# Mutations in a minibinder against a bacterial DNA methyltransferase

Target, a bacterial site-specific DNA methyltransferase (adenine-specific): MSGVDRESDRVKKTGEVYTPTELVIEILQQMDINTFAPGKTVLDPACGDGQFLVPAKWIKVLHFGMTEEEALQDIYGVDIMADNVEVCKRRLGGGNIVTGNTLDPIVRIDGQTEEEHRLMKEWFGLPTLESFFG

Starting binder, 79 residues: NRRRRLLYSAALLGLIAVMMEFDERDEYTPEEKAEFLRKLDEIEKIINQLEKNADDEEERRYENLKTYIEKLREAIRAQ

The site on the target is largely helical. Ile25, Pro55, Trp58, Ile59, Val61 and Leu62 offer nonpolar surface, accompanied by the polar Thr21, Gln29, Gln51, His63 and Arg91. The binder meets it with helix 1, from Tyr8 to Glu24, and with Arg61, Asn64, Leu65 and Tyr68 of helix 3.

All structures and binding effects described here are computed, not measured. Each variant is built on the running best, initially the starting binder, and compared with it.

## L12V and L65V

L12V with L65V is predicted to destabilize the complex. Both binder leucines pack against target Leu62, and Leu12 also reaches His63. Val12 keeps only Leu62, which Val65 merely grazes. Valine's shorter reach and lower helix propensity may both contribute.

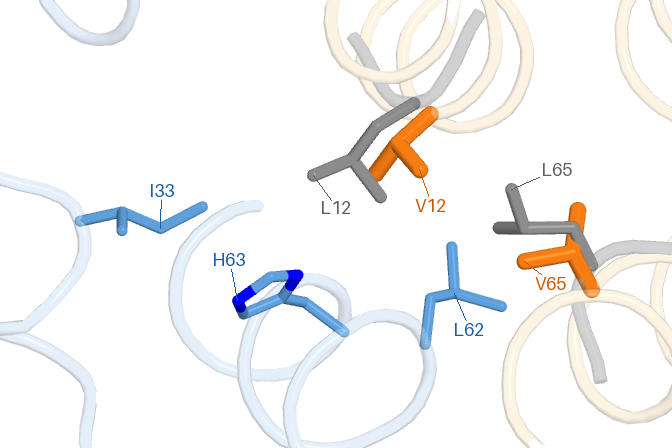
L12V and L65V beside target Ile33, Leu62 and His63, with old side chains gray, new ones orange and target residues blue. Dashes in these pictures mark polar contacts in a single prediction; the text goes by what most predictions agree on, which may be fewer bonds.

## E21D and E24A

With E21D and E24A, the binder scores level with the running best. Ala24 gives up a hydrogen bond to target Thr21, while Asp21 forms one and preserves the packing there. One bond plausibly substitutes for the other.

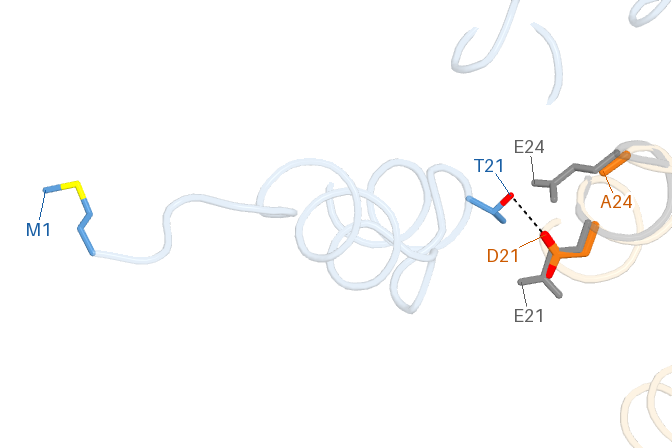
E21D and E24A with target Met1 and Thr21.

## E21A and R61Q

The pair E21A and R61Q underperforms in silico. Ala21 no longer meets target Thr21. In helix 3, Arg61 packs on target His63 and hydrogen bonds to its backbone, whereas the shorter Gln61 only brushes Leu62 and His63. Either loss could be responsible.

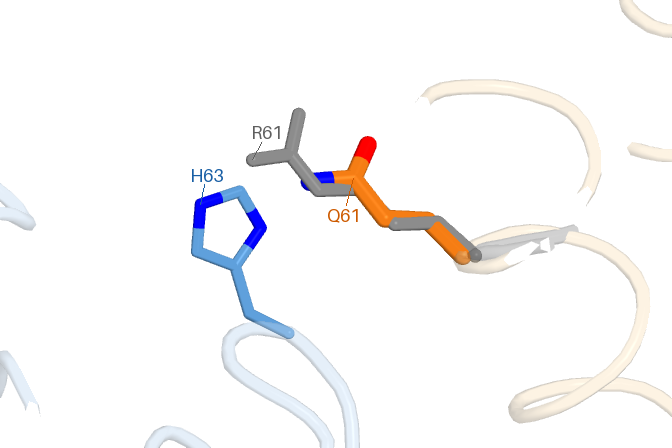
R61Q near target His63.

## M19K and N48D

M19K and N48D together score far below the running best. Binder Met19 lies against target Trp58 and Leu62; Lys19 retains only Trp58, and the bond from binder Glu24 to target Thr21 disappears. Position 48, in helix 2, makes no lasting contact either way. A charge beside nonpolar surface is the likelier cause, though an effect on the fold is possible.

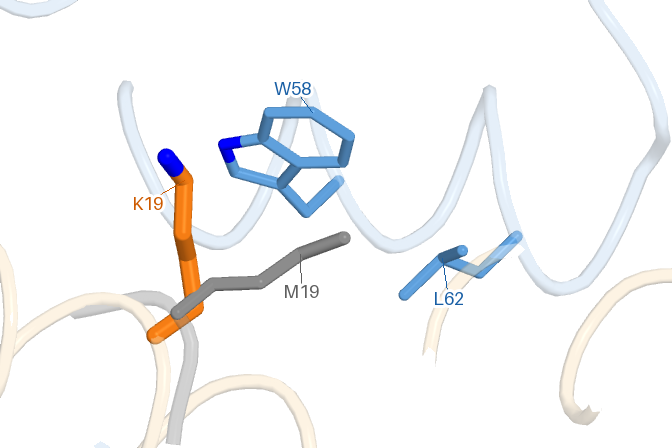
M19K with target Trp58 and Leu62.

## L13Q and N64S

A large destabilization is predicted for L13Q with N64S. Gln13 keeps leucine's contact with target Gln29, adds a hydrogen bond to it and reaches Ile25. Ser64, however, loses asparagine's bonds to the backbone of target Val61 and Leu62. Binder Ile16 also leaves target Ile59 and Leu62, so the new bond comes with thinner nonpolar packing.

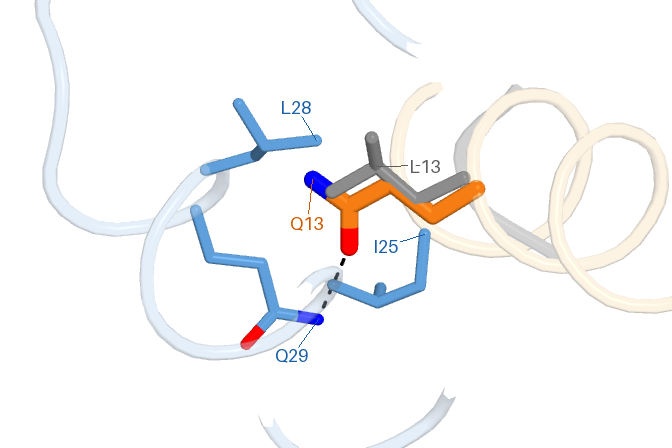
L13Q beside target Ile25, Leu28 and Gln29.

## L15F and E21A

This variant, carrying L15F and E21A, scores below the running best. Phe15 packs on target Leu62 as leucine does, but the binder shifts position. Target Thr21 loses both binder Glu21 and the bond from Glu24, and binder Ile16 parts from target Ile59. New contacts with target Leu28 and Val54 apparently do not compensate.

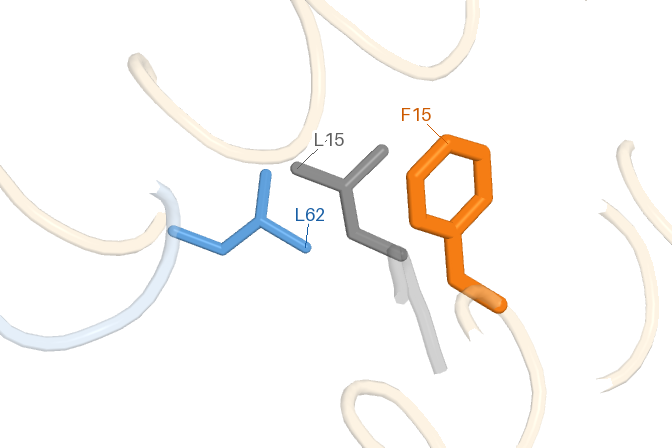
L15F next to target Leu62.

## L15W and N64F

Combining L15W and N64F is predicted to destabilize the complex strongly. Trp15 extends from target Leu62 to Trp58, and Phe64 replaces backbone hydrogen bonds with packing on target Val61, Leu62 and Gly65. Binder Ile16 again loses target Ile59 and Leu62, suggesting that the bulky rings disturb the fit of helix 1.

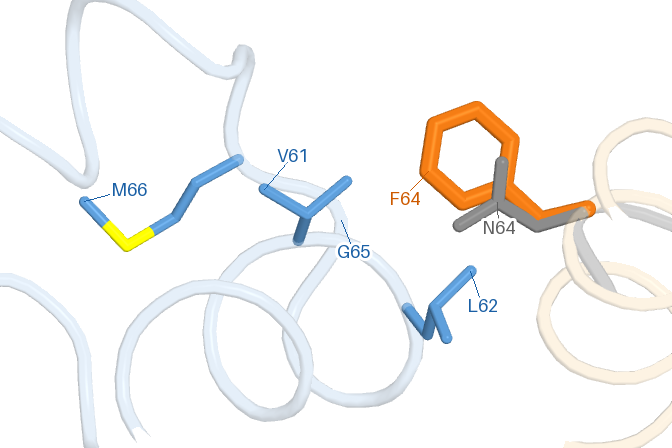
N64F with target Val61, Leu62, Gly65 and Met66.

## D23R and Y68F

D23R with Y68F underperforms by a wide margin in silico. Binder Asp23 forms a salt bridge with target Arg91; Arg23 makes no stable contact, consistent with repulsion between like charges. Phe68 keeps target Trp58 and Leu62 but lacks tyrosine's contact with Val61. Binder Leu15 and Ile16 also withdraw from target Leu62.

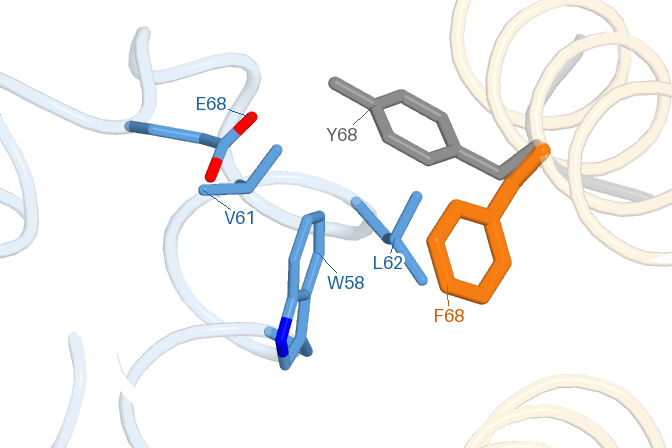
Y68F among target Trp58, Val61, Leu62 and Glu68.

## L13Y and D23Q

L13Y and D23Q are predicted to stabilize the complex, and both are carried forward in the new running best. Where leucine meets only target Gln29, Tyr13 spans Ile25, Gln29 and Ile59, probably burying more nonpolar surface. Gln23 exchanges the salt bridge for packing on target Arg91 and a hydrogen bond to its backbone. This variant cannot separate the two contributions.

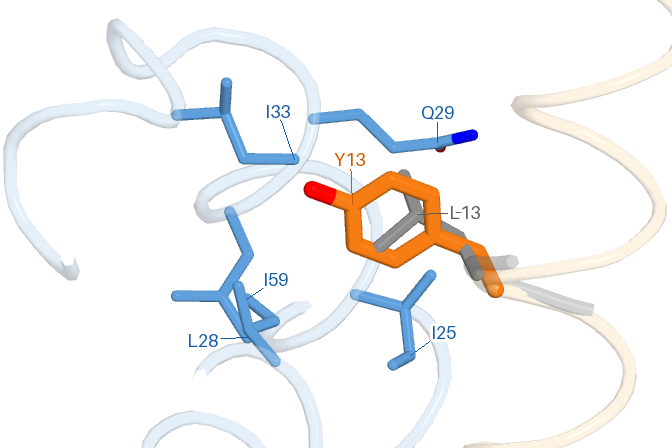
L13Y beside target Ile25, Leu28, Gln29, Ile33 and Ile59.

## Y13K and R61Q

Adding Y13K and R61Q gives a binder that scores below the running best. Lys13 forms a salt bridge with target Glu26 but loses Ile59, as does binder Ile16. Gln61 keeps the bond to the backbone of target His63 without arginine's packing. The added charge pairing appears not to repay the lost packing.

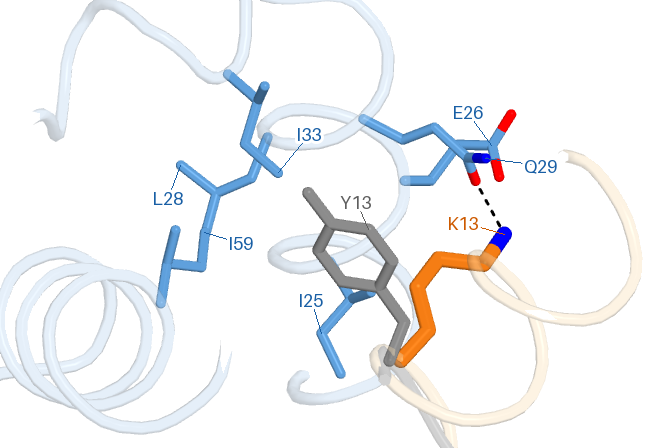
Y13K with target Ile25, Glu26, Leu28, Gln29, Ile33 and Ile59.

## L15A and M19F

In silico, L15A with M19F underperforms. Ala15 has no steady target contact, and Phe19 keeps target Trp58 but not Leu62. Binder Ile16 loses that leucine too, so reduced coverage of it by helix 1 may contribute.

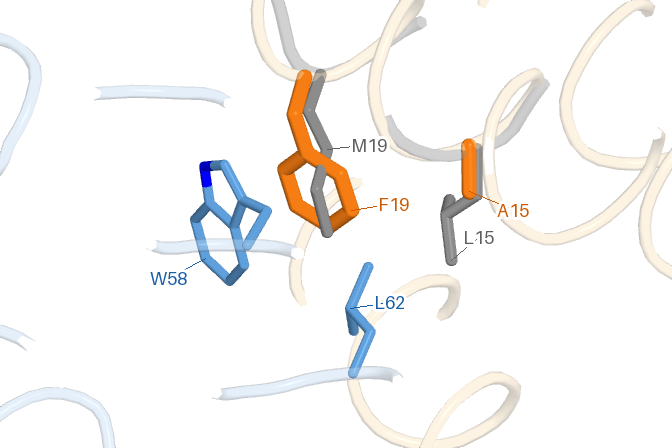
M19F and L15A near target Trp58 and Leu62.

## N64D and L65N

N64D and L65N leave predicted stability about unchanged. Asp64 cannot donate asparagine's side-chain hydrogen bonds and loses the target backbone at Val61 and Leu62. The polar Asn65 still packs on target Leu62, now joined by binder Arg61. The bonds from position 64 thus seem dispensable in this setting.

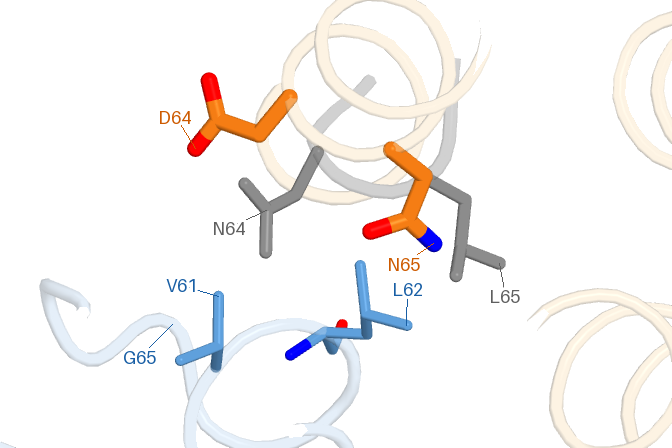
N64D and L65N with target Val61, Leu62 and Gly65.

## Y13E and Y68I

The variant with Y13E and Y68I scores far below the running best. Of tyrosine's target partners, Glu13 keeps only Ile25, and it brings a negative charge close to Glu26. Ile68 retains target Leu62 but loses Trp58 and Val61. Repulsion and the removal of two broad aromatic contacts are plausible causes.

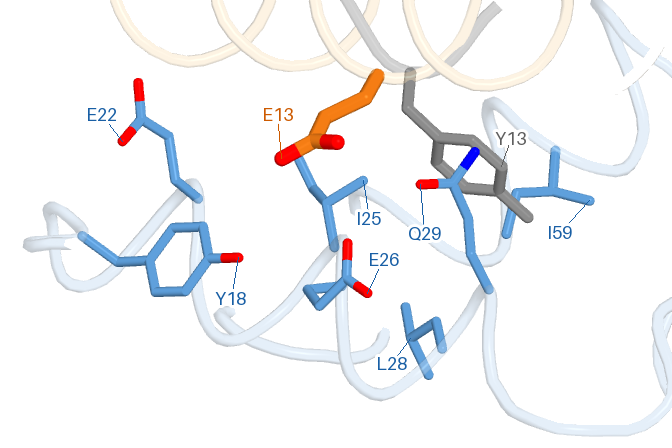
Y13E with target Tyr18, Glu22, Ile25, Glu26, Leu28, Gln29 and Ile59.

## Y13D and I16V

Y13D together with I16V is predicted to destabilize the complex severely. Asp13 hydrogen bonds to target Gln29 but falls short of Ile59. Binder Ile16 contacts target Ile25, Pro55, Trp58, Ile59 and Leu62, while valine, one carbon smaller, keeps just Pro55 and Trp58. The center of the interface is probably left underfilled.

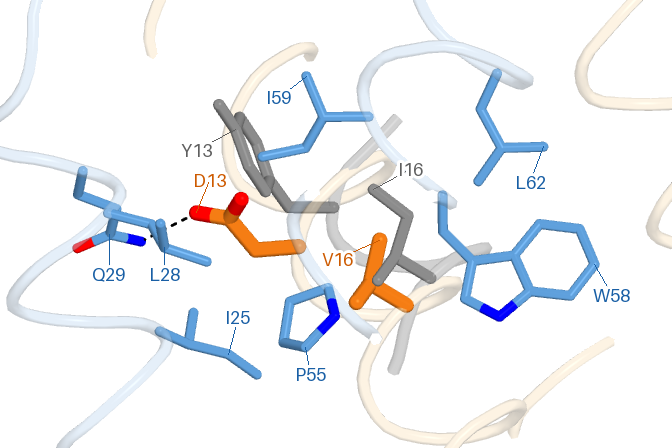
I16V and Y13D among target Ile25, Leu28, Gln29, Pro55, Trp58, Ile59 and Leu62.

## M19I and L65I

M19I with L65I outperforms in silico, and the running best now takes both mutations. Ile19 keeps target Trp58 while giving up Leu62, and Ile65 packs on Leu62 as before. The backbone of binder Gln23 gains a hydrogen bond to target Arg91, and binder Tyr68 reaches target Glu68, but binder Ile16 and Asn64 lose contacts with Leu62. These mixed changes do not clearly explain the gain.

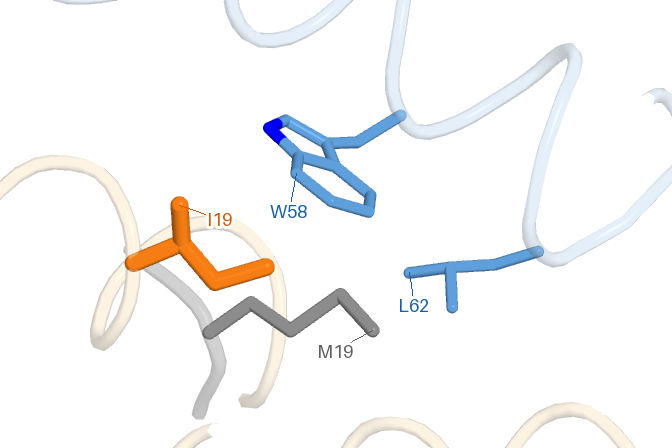
M19I with target Trp58 and Leu62.

## Y8D and I65P

Y8D and I65P score on a par with the running best and are not retained. Asp8 lacks tyrosine's packing and hydrogen bond with target His63, which binder Arg61 also releases. Pro65 still meets target Leu62, although proline usually disrupts helices. New bonds from binder Asn64 to the backbone of target Met66, and from binder Tyr68 to target Glu68, may offset the losses.

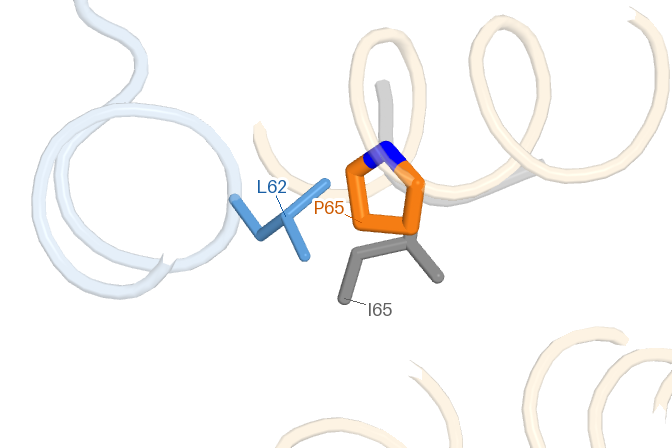
I65P beside target Leu62.

## Y8T and Q23D

The prediction for Y8T with Q23D is a less stable complex. Thr8 loses tyrosine's hold on target His63. Asp23 restores the salt bridge with target Arg91 at the expense of glutamine's packing and both backbone-mediated bonds. Since losing Tyr8 is tolerated in the preceding variant, position 23 is the likelier source.

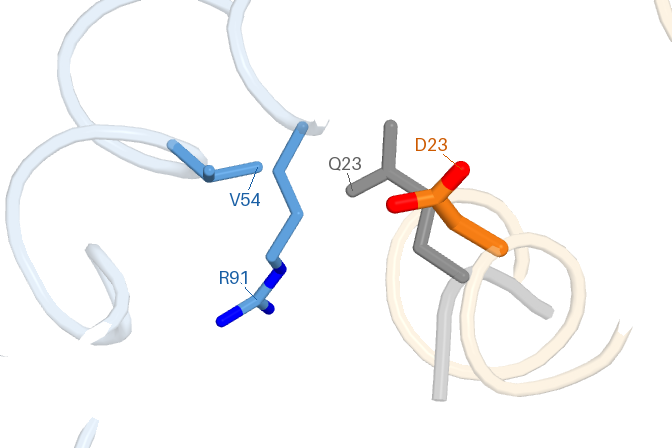
Q23D near target Val54 and Arg91.

## L12Q and E21N

With L12Q and E21N, the binder underperforms in silico. Gln12 trades leucine's packing on target Leu62 and His63 for glancing contacts, and the binder repositions. Asn21 gains a hydrogen bond to target Thr21 as binder Glu24 loses its own. A similar exchange is neutral with E21D and E24A, which points tentatively to position 12.

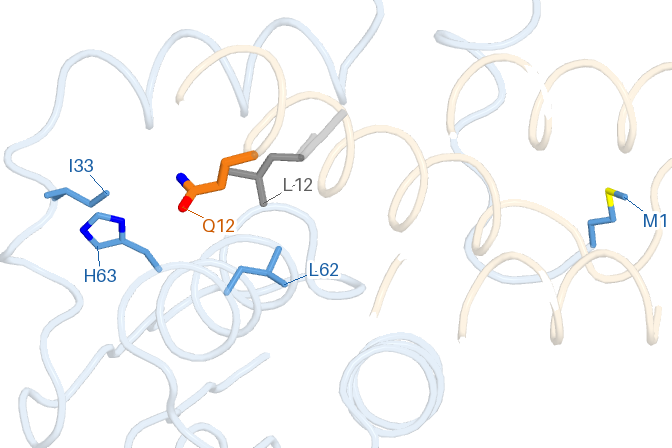
L12Q with target Met1, Ile33, Leu62 and His63.

## Y13F and I65A

No clear change in stability is predicted for Y13F with I65A, and the running best stands. Phe13 preserves tyrosine's contacts with target Ile25, Gln29 and Ile59 and adds Leu28, suggesting that the ring matters more than the hydroxyl. Ala65 only skims target Leu62, with no evident net cost.

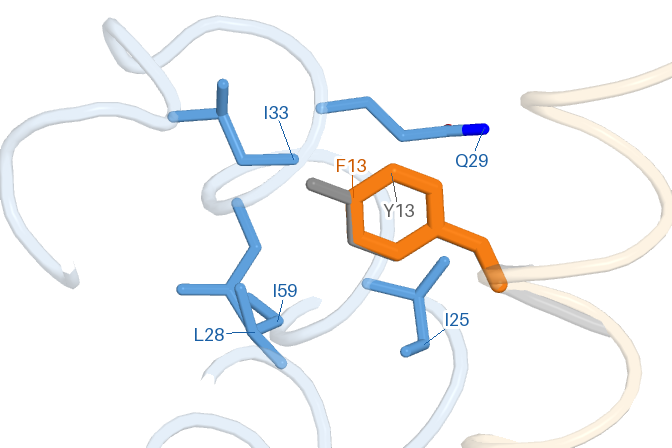
Y13F beside target Ile25, Leu28, Gln29, Ile33 and Ile59.

## The resulting binder and the site's preferences

The best design overall carries L13Y, M19I, D23Q and L65I. It scores above the starting binder, and its interface is predicted with confidence.

Final sequence: NRRRRLLYSAALYGLIAVIMEFQERDEYTPEEKAEFLRKLDEIEKIINQLEKNADDEEERRYENIKTYIEKLREAIRAQ

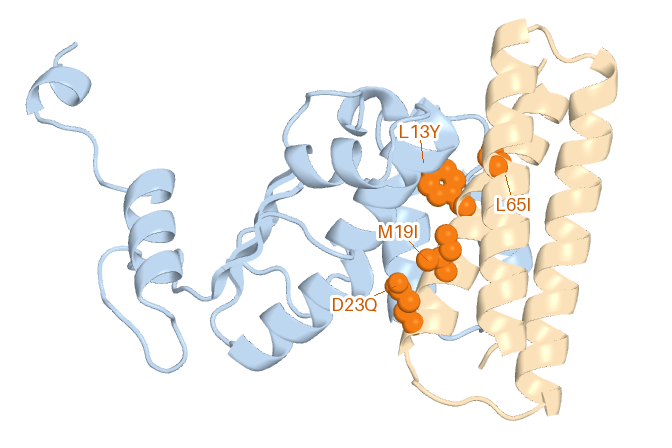
The whole final complex, with the target pale blue, the binder pale orange and side chains that differ from the start as orange spheres.

Because every variant changes two residues, preferences at single positions remain inferences. The predictions favor a nonpolar face on binder helix 1, centered on Ile16 against target Ile25, Pro55, Trp58 and Ile59. Position 13 favors tyrosine or phenylalanine reaching target Ile59, position 19 isoleucine against target Trp58, and positions 12 and 15 leucine against target Leu62. Binder Met20 covers target Thr21, Val24, Gln51 and Pro55 but is never varied.

Toward the margins, the predictions favor glutamine at binder position 23 beside target Arg91, and a polar contact with target Thr21 from position 21 or 24. In binder helix 3, they favor keeping Tyr68 across target Trp58, Val61 and Leu62, and more tentatively Arg61 near target His63. Binder position 65 appears permissive, and positions 8 and 64 each tolerate aspartate in one pairing.

The substitutions to avoid, by these predictions, are smaller side chains at binder positions 12 and 16, charged or small polar ones at 13, lysine at 19, arginine at 23, aromatic rings or alanine at 15, and serine or phenylalanine at 64. A new hydrogen bond or salt bridge is not expected to make up for lost packing at the nonpolar center of this site.